Scientist: A glutamate on a helix of our target, a DUF1460 domain-containing protein from Pseudomonadota, meets all three CDR loops of the starting nanobody.

The target reads: MMMLIGAALLTFSGVAAADNGKNLDFYNIEEQQLVDMFAQHQGGTPGQSIKDFSRLFLENPYIANRLVGSSDTQEKLVVDFGELDCFTYLDYVESLRHSTSVHNFIENVMYTRYVNGEVNYLTRKHFFSDWVHGGNKVSDVTHLVGNYVVTAPKILNQKEDGGHYIPGLGVKSRDISYIPGDRVDEDTLSLLEDGDYIGIYTNIAGLDVTHTGIFIRGENGPVLRNASSVSTNMKVVDSPFLEYVKSKPGILVYRATDDNG

The nanobody reads: EVQLVESGGGVVQPGGSLRLSCAASGFTVSDHFLYWYRQAAGIERELIASINGDGDINYVDSVKGRFTISRDNSENTMYLQMNSLRAEDTGLYYCATWTLSSKIVETVWGQGTLVTVSS

Backbone model:
């Protein structure tokens, strides 16, 4: 499930984590491999970094609702490479590309997932467009890669019946630009770049996207690299890009930037 | 163990200045995201300033230009210089940082230091 509203919590009844938790658990990825890659990507392009870091997660499990926090439960920063949803997957990849150390990585996850790095349920970036509006180092390039772009006004967080997905957050009025799925053609593909973050536009009231992934030019053509909740997947996979998006309402494209002033 | 101890709070006139200190132990202040929060009576605790491991600083609008966050690695201490204090700055001031548990990063708080800006 790409967009999760409200926190379904897994609480650990009565058992404190063992003290070996002083180090992050990177699941099946070796910490030293990450450290070596941080050094390798200094001075490289954001797109190449995203491509290389995103590959580490291929085959890692999709599990929804693993973030901790709700309107009633204090937010905690979760870092879990073995239990990903479509959005937390992007959080990790974007954070890794900024990182120079494990400590720095933890702080980058705070910035990527939370406005101004403040770990709080109401500062959590609940919507994909919060990435652009909430200070992540990405640009909305949808208008640059699309021959035909639609702009839809959205009242984010407000359900069709007037209720809210995220209690206490209020509403966020935004214009969401997208390329209709049936208008994604070879010209658009030629303008997409490795590491472009892709949001799958939705007509659902109060939501901007229903799924997210990363554009990658693979060995057998372009793919959407994504933590997929499709029942035959339930893991990070590469989905053929055009086949995936042509039947969708549309795509948003956010491109990572270098932090150059 | 990661611990934080605030000091420097007190009573001050409007327009006055105070310098708060946050002494850290169990980690190096230059390696961590460090925060200043304040809590006025009857209000939820609010973030007012932060400095990350890379030295990037952020302030909320209500304190920009009046408050300055800094750190001193030789003393392993973070500071908050508060100038041009106003009555609405009255509150309990906390410093905070993070610690690791395998999949969860936990916030560690100091006990707080009281700042009173009298009418």
């Amino acid at each position: 499930m790409m967009m999760l509203i409200g926190a379904a919590l897994l609480t650990f009844s009565g058992v404190a984590a063992a003290d070996n938790g002083k180090n992050l658990d990177f699941y099946n990825i070796e910490e030293q491999q990450l450290v070596d890659m941080f050094a390798q990507h200094q001075g490289g392009t954001p797109g190449q970094s995203i491509k290389d870091f995103s590959r580490l997660f291929l085959e890692n499990p999709y599990i929804a609702n693993r973030l901790v926090g709700s309107s009633d439960t204090q937010e905690k920063l979760v870092v879990d490479f073995g239990e990903l949803d479509c959005f937390t997957y992007l959080d990790y990849v974007e954070s890794l590309r900024h990182s120079t150390s494990v400590h720095n990585f933890i702080e980058n996850v705070m910035y990527t997932r939370y406005v101004n790095g403040e770990v709080n349920y109401l500062t959590r970036k609940h919507f994909f467009s919060d990435w652009v509006h909430g200070g992540n180092k990405v640009s909305d390039v949808t208008h640059l890669v699309g021959n035909y772009v639609v702009t839809a006004p959205k009242i984010l967080n407000q359900k069709e019946d007037g209720g809210h997905y995220i209690p206490g957050l209020g509403v966020k009025s935004r214009d969401i630009s997208y390329i209709p799925g049936d208008r994604v053609d070879e010209d658009t593909l030629s303008l997409l770049e490795d590491g472009d973050y892709i949001g799958i536009y939705t007509n659902i009231a109060g939501l901007d996207v229903t799924h997210t992934g990363i554009f990658i030019r693979g060995e057998n053509g372009p793919v959407l690299r994504n933590a997929s909740s499709v029942s035959t997947n339930m893991k990070v996979v590469d989905s053929p890009f055009l086949e995936y998006v042509k039947s969708k309402p549309g795509i948003l494209v956010y491109r990572a930037t270098d932090d150059n002033g | 163990e990661v611990q934080l101890v605030e000091s420097g709070g007190g009573v001050v006139q409007p327009g006055g200045s105070l310098r708060l200190s946050c002494a850290a132990s169990g980690f190096t202040v230059s390696d961590h995201f460090l925060y200043w929060y304040r809590q006025a009576a009857g209000i939820e605790r609010e973030l007012i300033a932060s400095i990350n491991g890379d030295g990037d600083i952020n302030y909320v609008d209500s304190v920009k230009g009046r408050f300055t966050i800094s750190r001193d690695n030789s003393e392993n201490t973070m500071y908050l210089q508060m100038n041009s204090l106003r009555a609405e700055d009255t509150g309990l001031y906390y410093c905070a940082t993070w610690t690791l548990s395998s999949k969860i990063v936990e916030t560690v708080w100091g006990q707080g230091t009281l700042v009173t800006v009298s009418s």

Colleague: That is target E107, numbering each chain sequentially rather than by an antibody scheme. Every structure and effect here is computed, not measured. Each step is compared with the parent, the best design so far.

Scientist: Does G53L+K103R make this a better binder?

Colleague: No, a worse one is predicted. Binder G53 hydrogen-bonds through its backbone to target E107, and binder K103 forms a salt bridge with target D80. The variant cannot be placed reliably, so contacts don't reveal which mutation hurts.

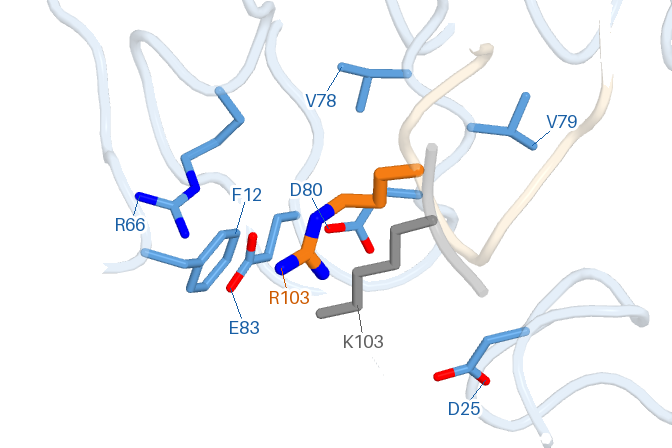
K103R laid onto the parent's pose, with the old side chain gray, the new one orange and target residues, including V79 and D80, blue. Only one of the repeated predictions is pictured each time, with dashes for its possible hydrogen bonds; a bond that most other predictions lack is treated as absent in the text.

Scientist: Should G53A+W98V be avoided?

Colleague: Yes, predicted binding drops. W98, in CDR3, lies against target helix residues H103, I106, E107 and M110. Valine probably covers too little of that surface, but the new pose is uncertain and G53A may contribute.

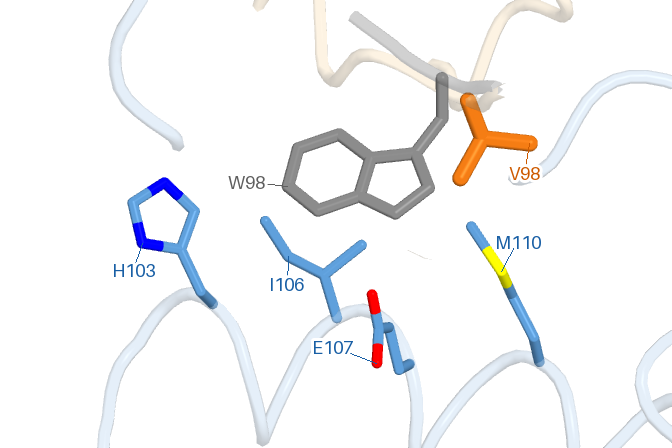
W98V on the parent's pose, beside target H103, I106, E107 and M110.

Scientist: Would you expect F33L+V105I to bind less well than the parent?

Colleague: No, far better binding is expected, and it becomes the parent. The pose shifts. In CDR1, L33 keeps target E107 and Y111 while giving up M110 and G117. In CDR3, I105 still touches target L77 and I106, adds N23, and moves its backbone hydrogen bond from L77 to N23. Its extra carbon may fill this largely hydrophobic spot better, though neither mutation is tested alone.

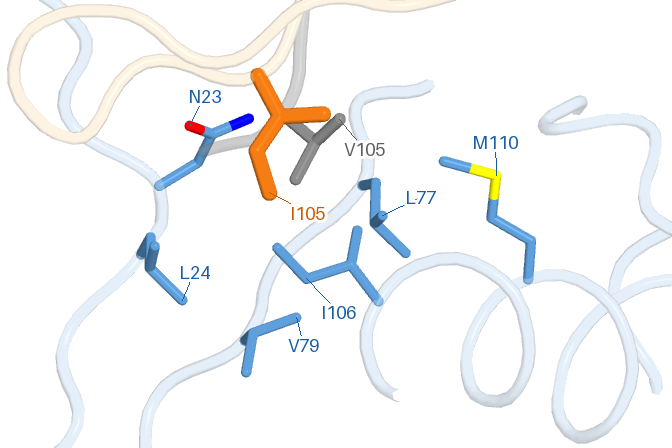
V105I among target N23, L24, L77 and I106.

Scientist: What's the verdict on L33H+I104L?

Colleague: Unfavorable: far weaker predicted binding. Binder H33 still contacts target E107 and Y111, but binder 104 leaves target K22 and only grazes its neighbors. Binder Y35 and W98 lose their hydrogen bonds to the target. Polar histidine may suit this spot less than leucine does.

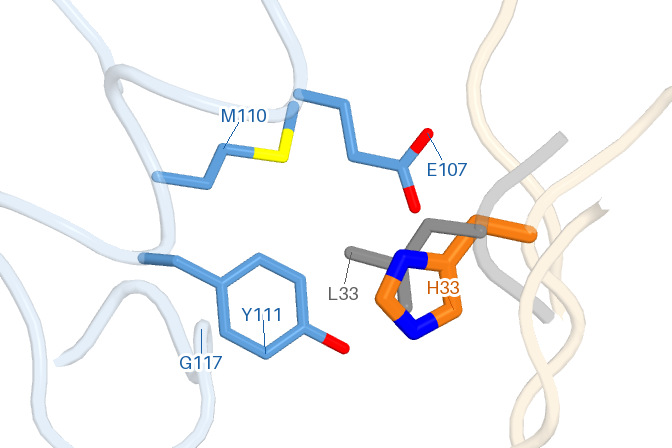
L33H near target E107, M110, Y111 and G117.

Scientist: Does W98R+I105D improve the binder?

Colleague: No, it is predicted to be far worse, with no dependable pose. Both parent side chains touch target I106, and putting charges on such a nonpolar patch probably carries a heavy cost in shed water.

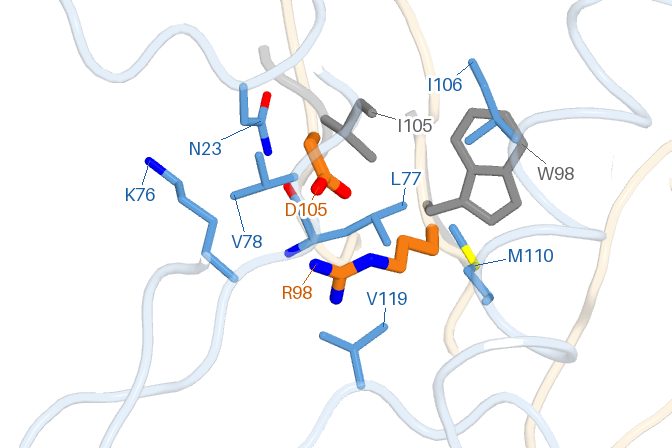
W98R+I105D on the parent's pose, near target L77, I106 and M110.

Scientist: Should we avoid W98L+I105A?

Colleague: Yes, modelled binding drops sharply. In a shifted pose, binder L98 merely brushes target L77, I106 and M110, while binder A105 retains only target L77. Being nonpolar is apparently not enough without sufficient bulk.

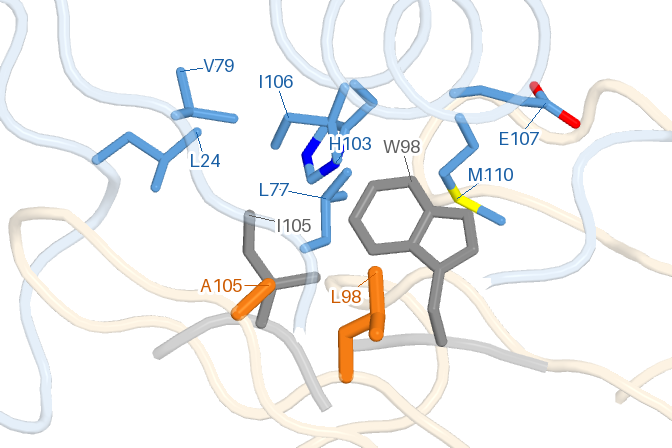
W98L+I105A with target L77, H103, I106 and M110.

Scientist: Is I104H+I105N expected to bind less well than the parent?

Colleague: Yes, far weaker binding is predicted. In the parent, I104 rests on target K22, and I105 on target N23, L77 and I106. Asparagine's amide seems a poor partner for the latter two, but no trustworthy pose confirms that.

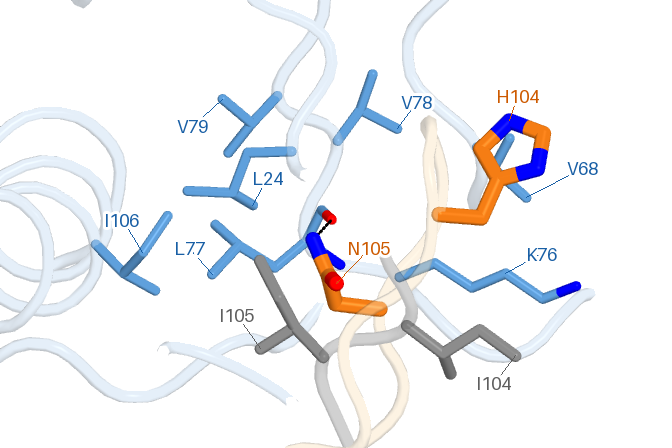
I104H+I105N near target L24, L77, V79 and I106.

Scientist: What's the verdict on Y35L+K103N?

Colleague: Unfavorable: computed binding is much weaker. Without a hydroxyl, binder 35 loses its hydrogen bond to the backbone of target G117. Binder 103 switches its backbone pairing from target N23 and L24 to V79, and the shifted pose separates framework L47 from target E118. Either mutation could be responsible.

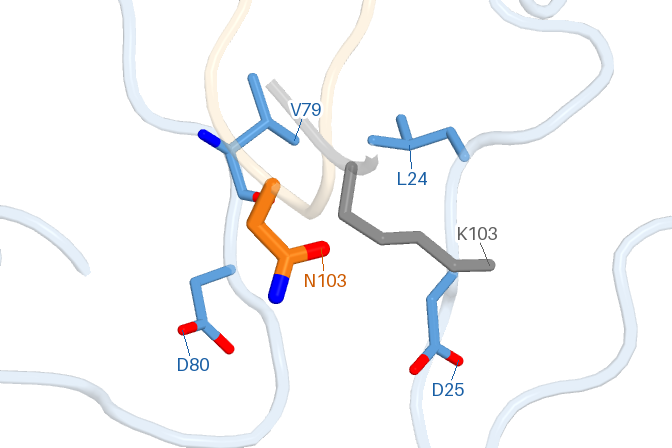
K103N with the parent laid onto the new pose, near target L24, V79 and D80.

Scientist: Does S50T+I104Y make a better binder?

Colleague: No, it is predicted to be about the same, so the parent stays. Binder 50, in CDR2, only skims target N116 either way. Binder Y104 keeps target K22 and adds G21, suggesting room for a ring but little reward.

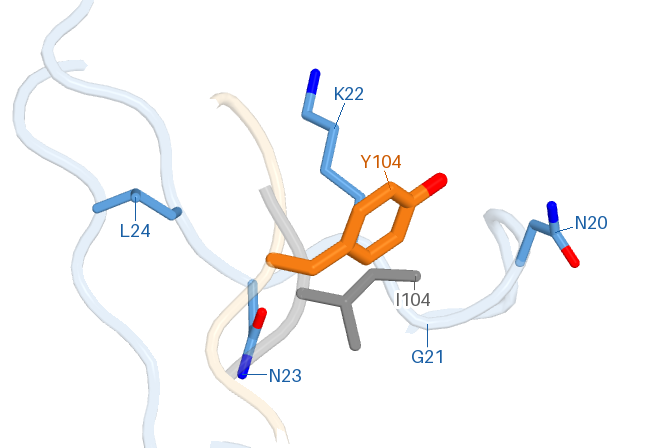
I104Y beside target G21, K22 and N23.

Scientist: Should K103L+I105V be avoided?

Colleague: Yes, expected binding falls. Both positions lose their backbone bonds to the target loop around N23, pairing instead with target V79 and L77. Binder V105 also misses target I106. This arrangement of CDR3 seems less favorable.

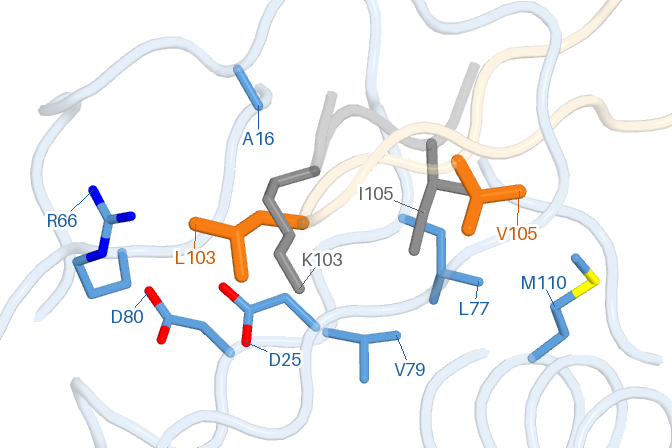
K103L+I105V with the parent laid onto the new pose, near target L77, V79 and D80.

Scientist: Would you expect W98V+I105A to bind less well?

Colleague: Yes, far weaker binding is expected, and no reliable pose emerges. Shrinking both side chains presumably removes much of the parent's packing against target L77, I106 and M110.

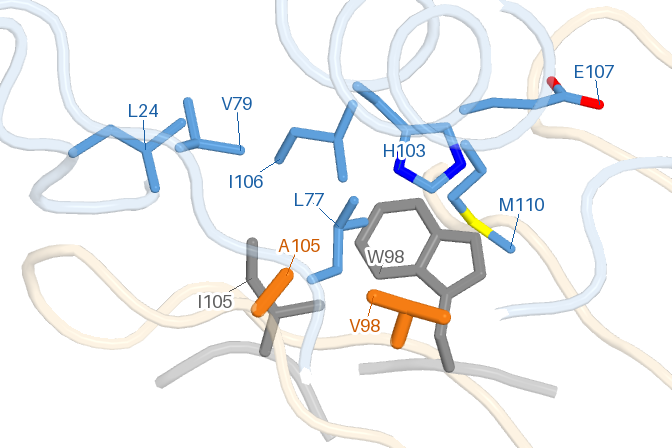
W98V+I105A among target L77, I106, E107 and M110.

Scientist: And the verdict on N58T+W98L?

Colleague: Unfavorable: far weaker predicted binding, with the pose unresolved. In the parent, N58 of CDR2 touches target N116, while W98 covers the helix and hydrogen-bonds to target E107. Leucine lacks both the broad ring and its NH. I suspect that loss, although it isn't isolated.

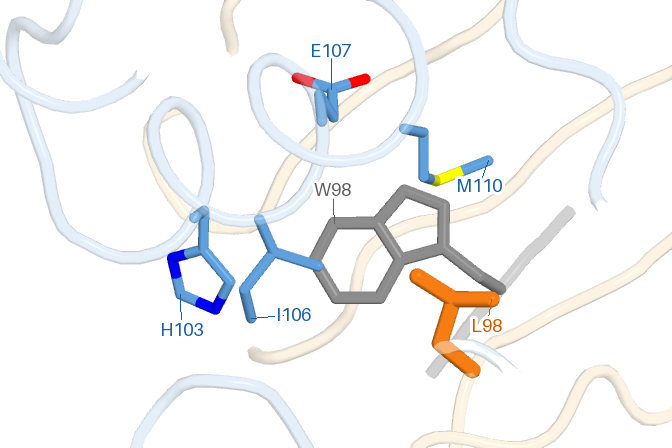
W98L facing target H103, I106, E107 and M110.

Scientist: Does N58Y+L100F improve predicted binding?

Colleague: Yes, it does, and both carry forward. Binder Y58 keeps the contact with target N116. In CDR3, L100 touches only target L24, whereas F100, in a shifted pose, also reaches target D19, K22, N23 and I106. The ring plausibly helps by spanning loop and helix, though Y58 may share the credit.

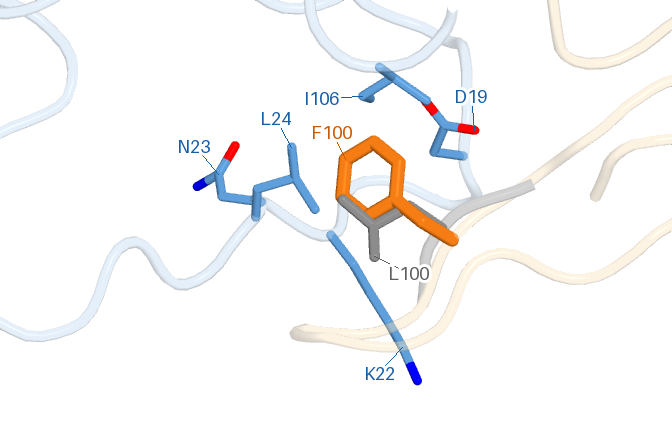
L100F with the parent laid onto the new pose, near target D19, K22, L24 and I106.

Scientist: Should F27H+N52R be avoided?

Colleague: No, it boosts predicted binding and becomes the parent. Binder 27, in CDR1, has no lasting target contact before or after. In CDR2, R52 still lies against target Y111, but trades asparagine's hydrogen bond there for one to target N108 and a salt bridge with E107. That charge pairing is a likely benefit. The pose also shifts: binder H32 gains target H103, while binder Y35 and Y37 lose hydrogen bonds to target G117 and E118.

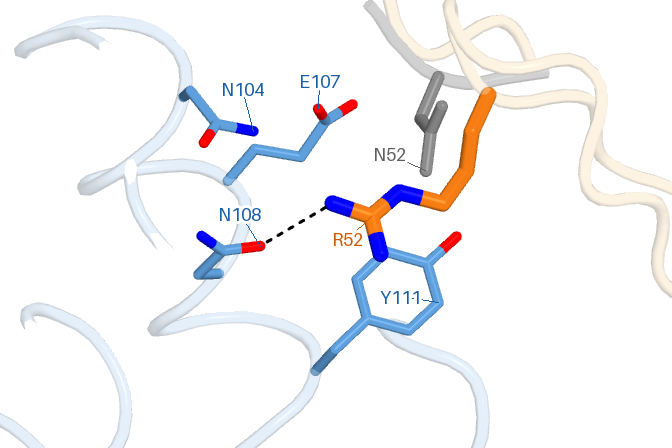
N52R beside target N104, E107, N108 and Y111.

Scientist: Is K103G+I105V expected to bind less well than the parent?

Colleague: Yes, weaker binding is predicted, so the parent stays. Binder G103 preserves the backbone bonds to target N23 and L24 but loses contact with K22. Binder V105 keeps target L24 and L77 while losing N23, V79 and I106. The lost contacts seem to outweigh any relief from separating two lysines.

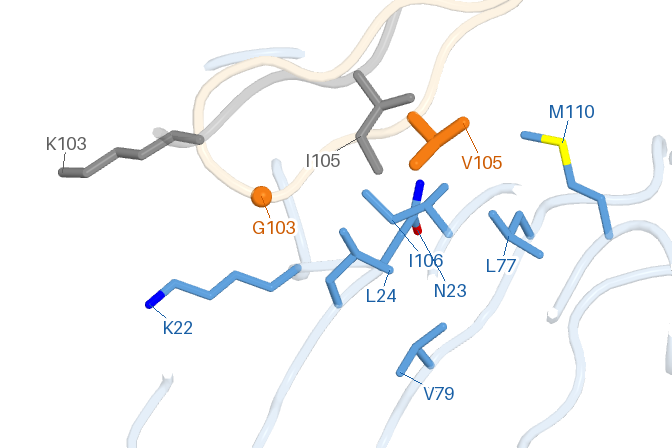
K103G+I105V near target K22, N23, L24, L77 and I106.

Scientist: Which design ranks highest overall?

Colleague: The one carrying F27H+F33L+N52R+N58Y+L100F+V105I, which has a confidently modelled interface and is predicted to bind far better than the start.

It reads: EVQLVESGGGVVQPGGSLRLSCAASGHTVSDHLLYWYRQAAGIERELIASIRGDGDIYYVDSVKGRFTISRDNSENTMYLQMNSLRAEDTGLYYCATWTFSSKIIETVWGQGTLVTVSS

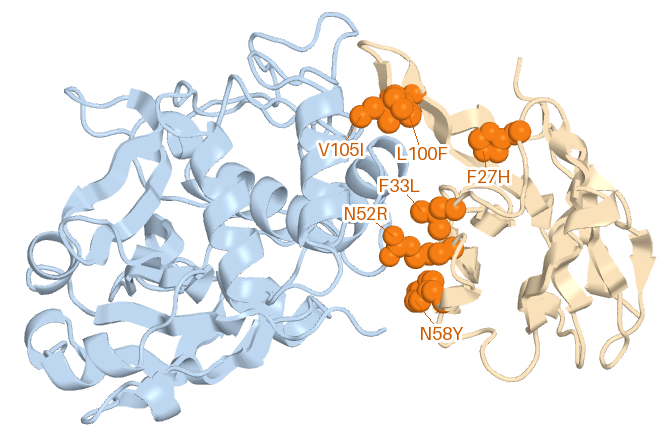
The whole final complex, with the target pale blue, the binder pale orange and side chains that differ from the start as orange spheres.

Scientist: So what does this target want from a binder?

Colleague: The predictions favor large hydrophobic CDR3 side chains around target I106: tryptophan at 98 along the helix, phenylalanine at 100 between helix and loop, and isoleucine at 105 reaching target L77 and V79. They also favor backbone bonds from binder 103 and 105 to the target loop around N23, with lysine retained at 103.

Around target E107 and Y111, the preferred design has leucine at 33 and a long, positive arginine at 52, while its tyrosine at 58 meets target N116.

The predictions argue against shrinking 98 or 105, putting charged or small polar residues there, or replacing binder G53 or Y35. Because the mutations all come in pairs, each single-position preference remains an inference.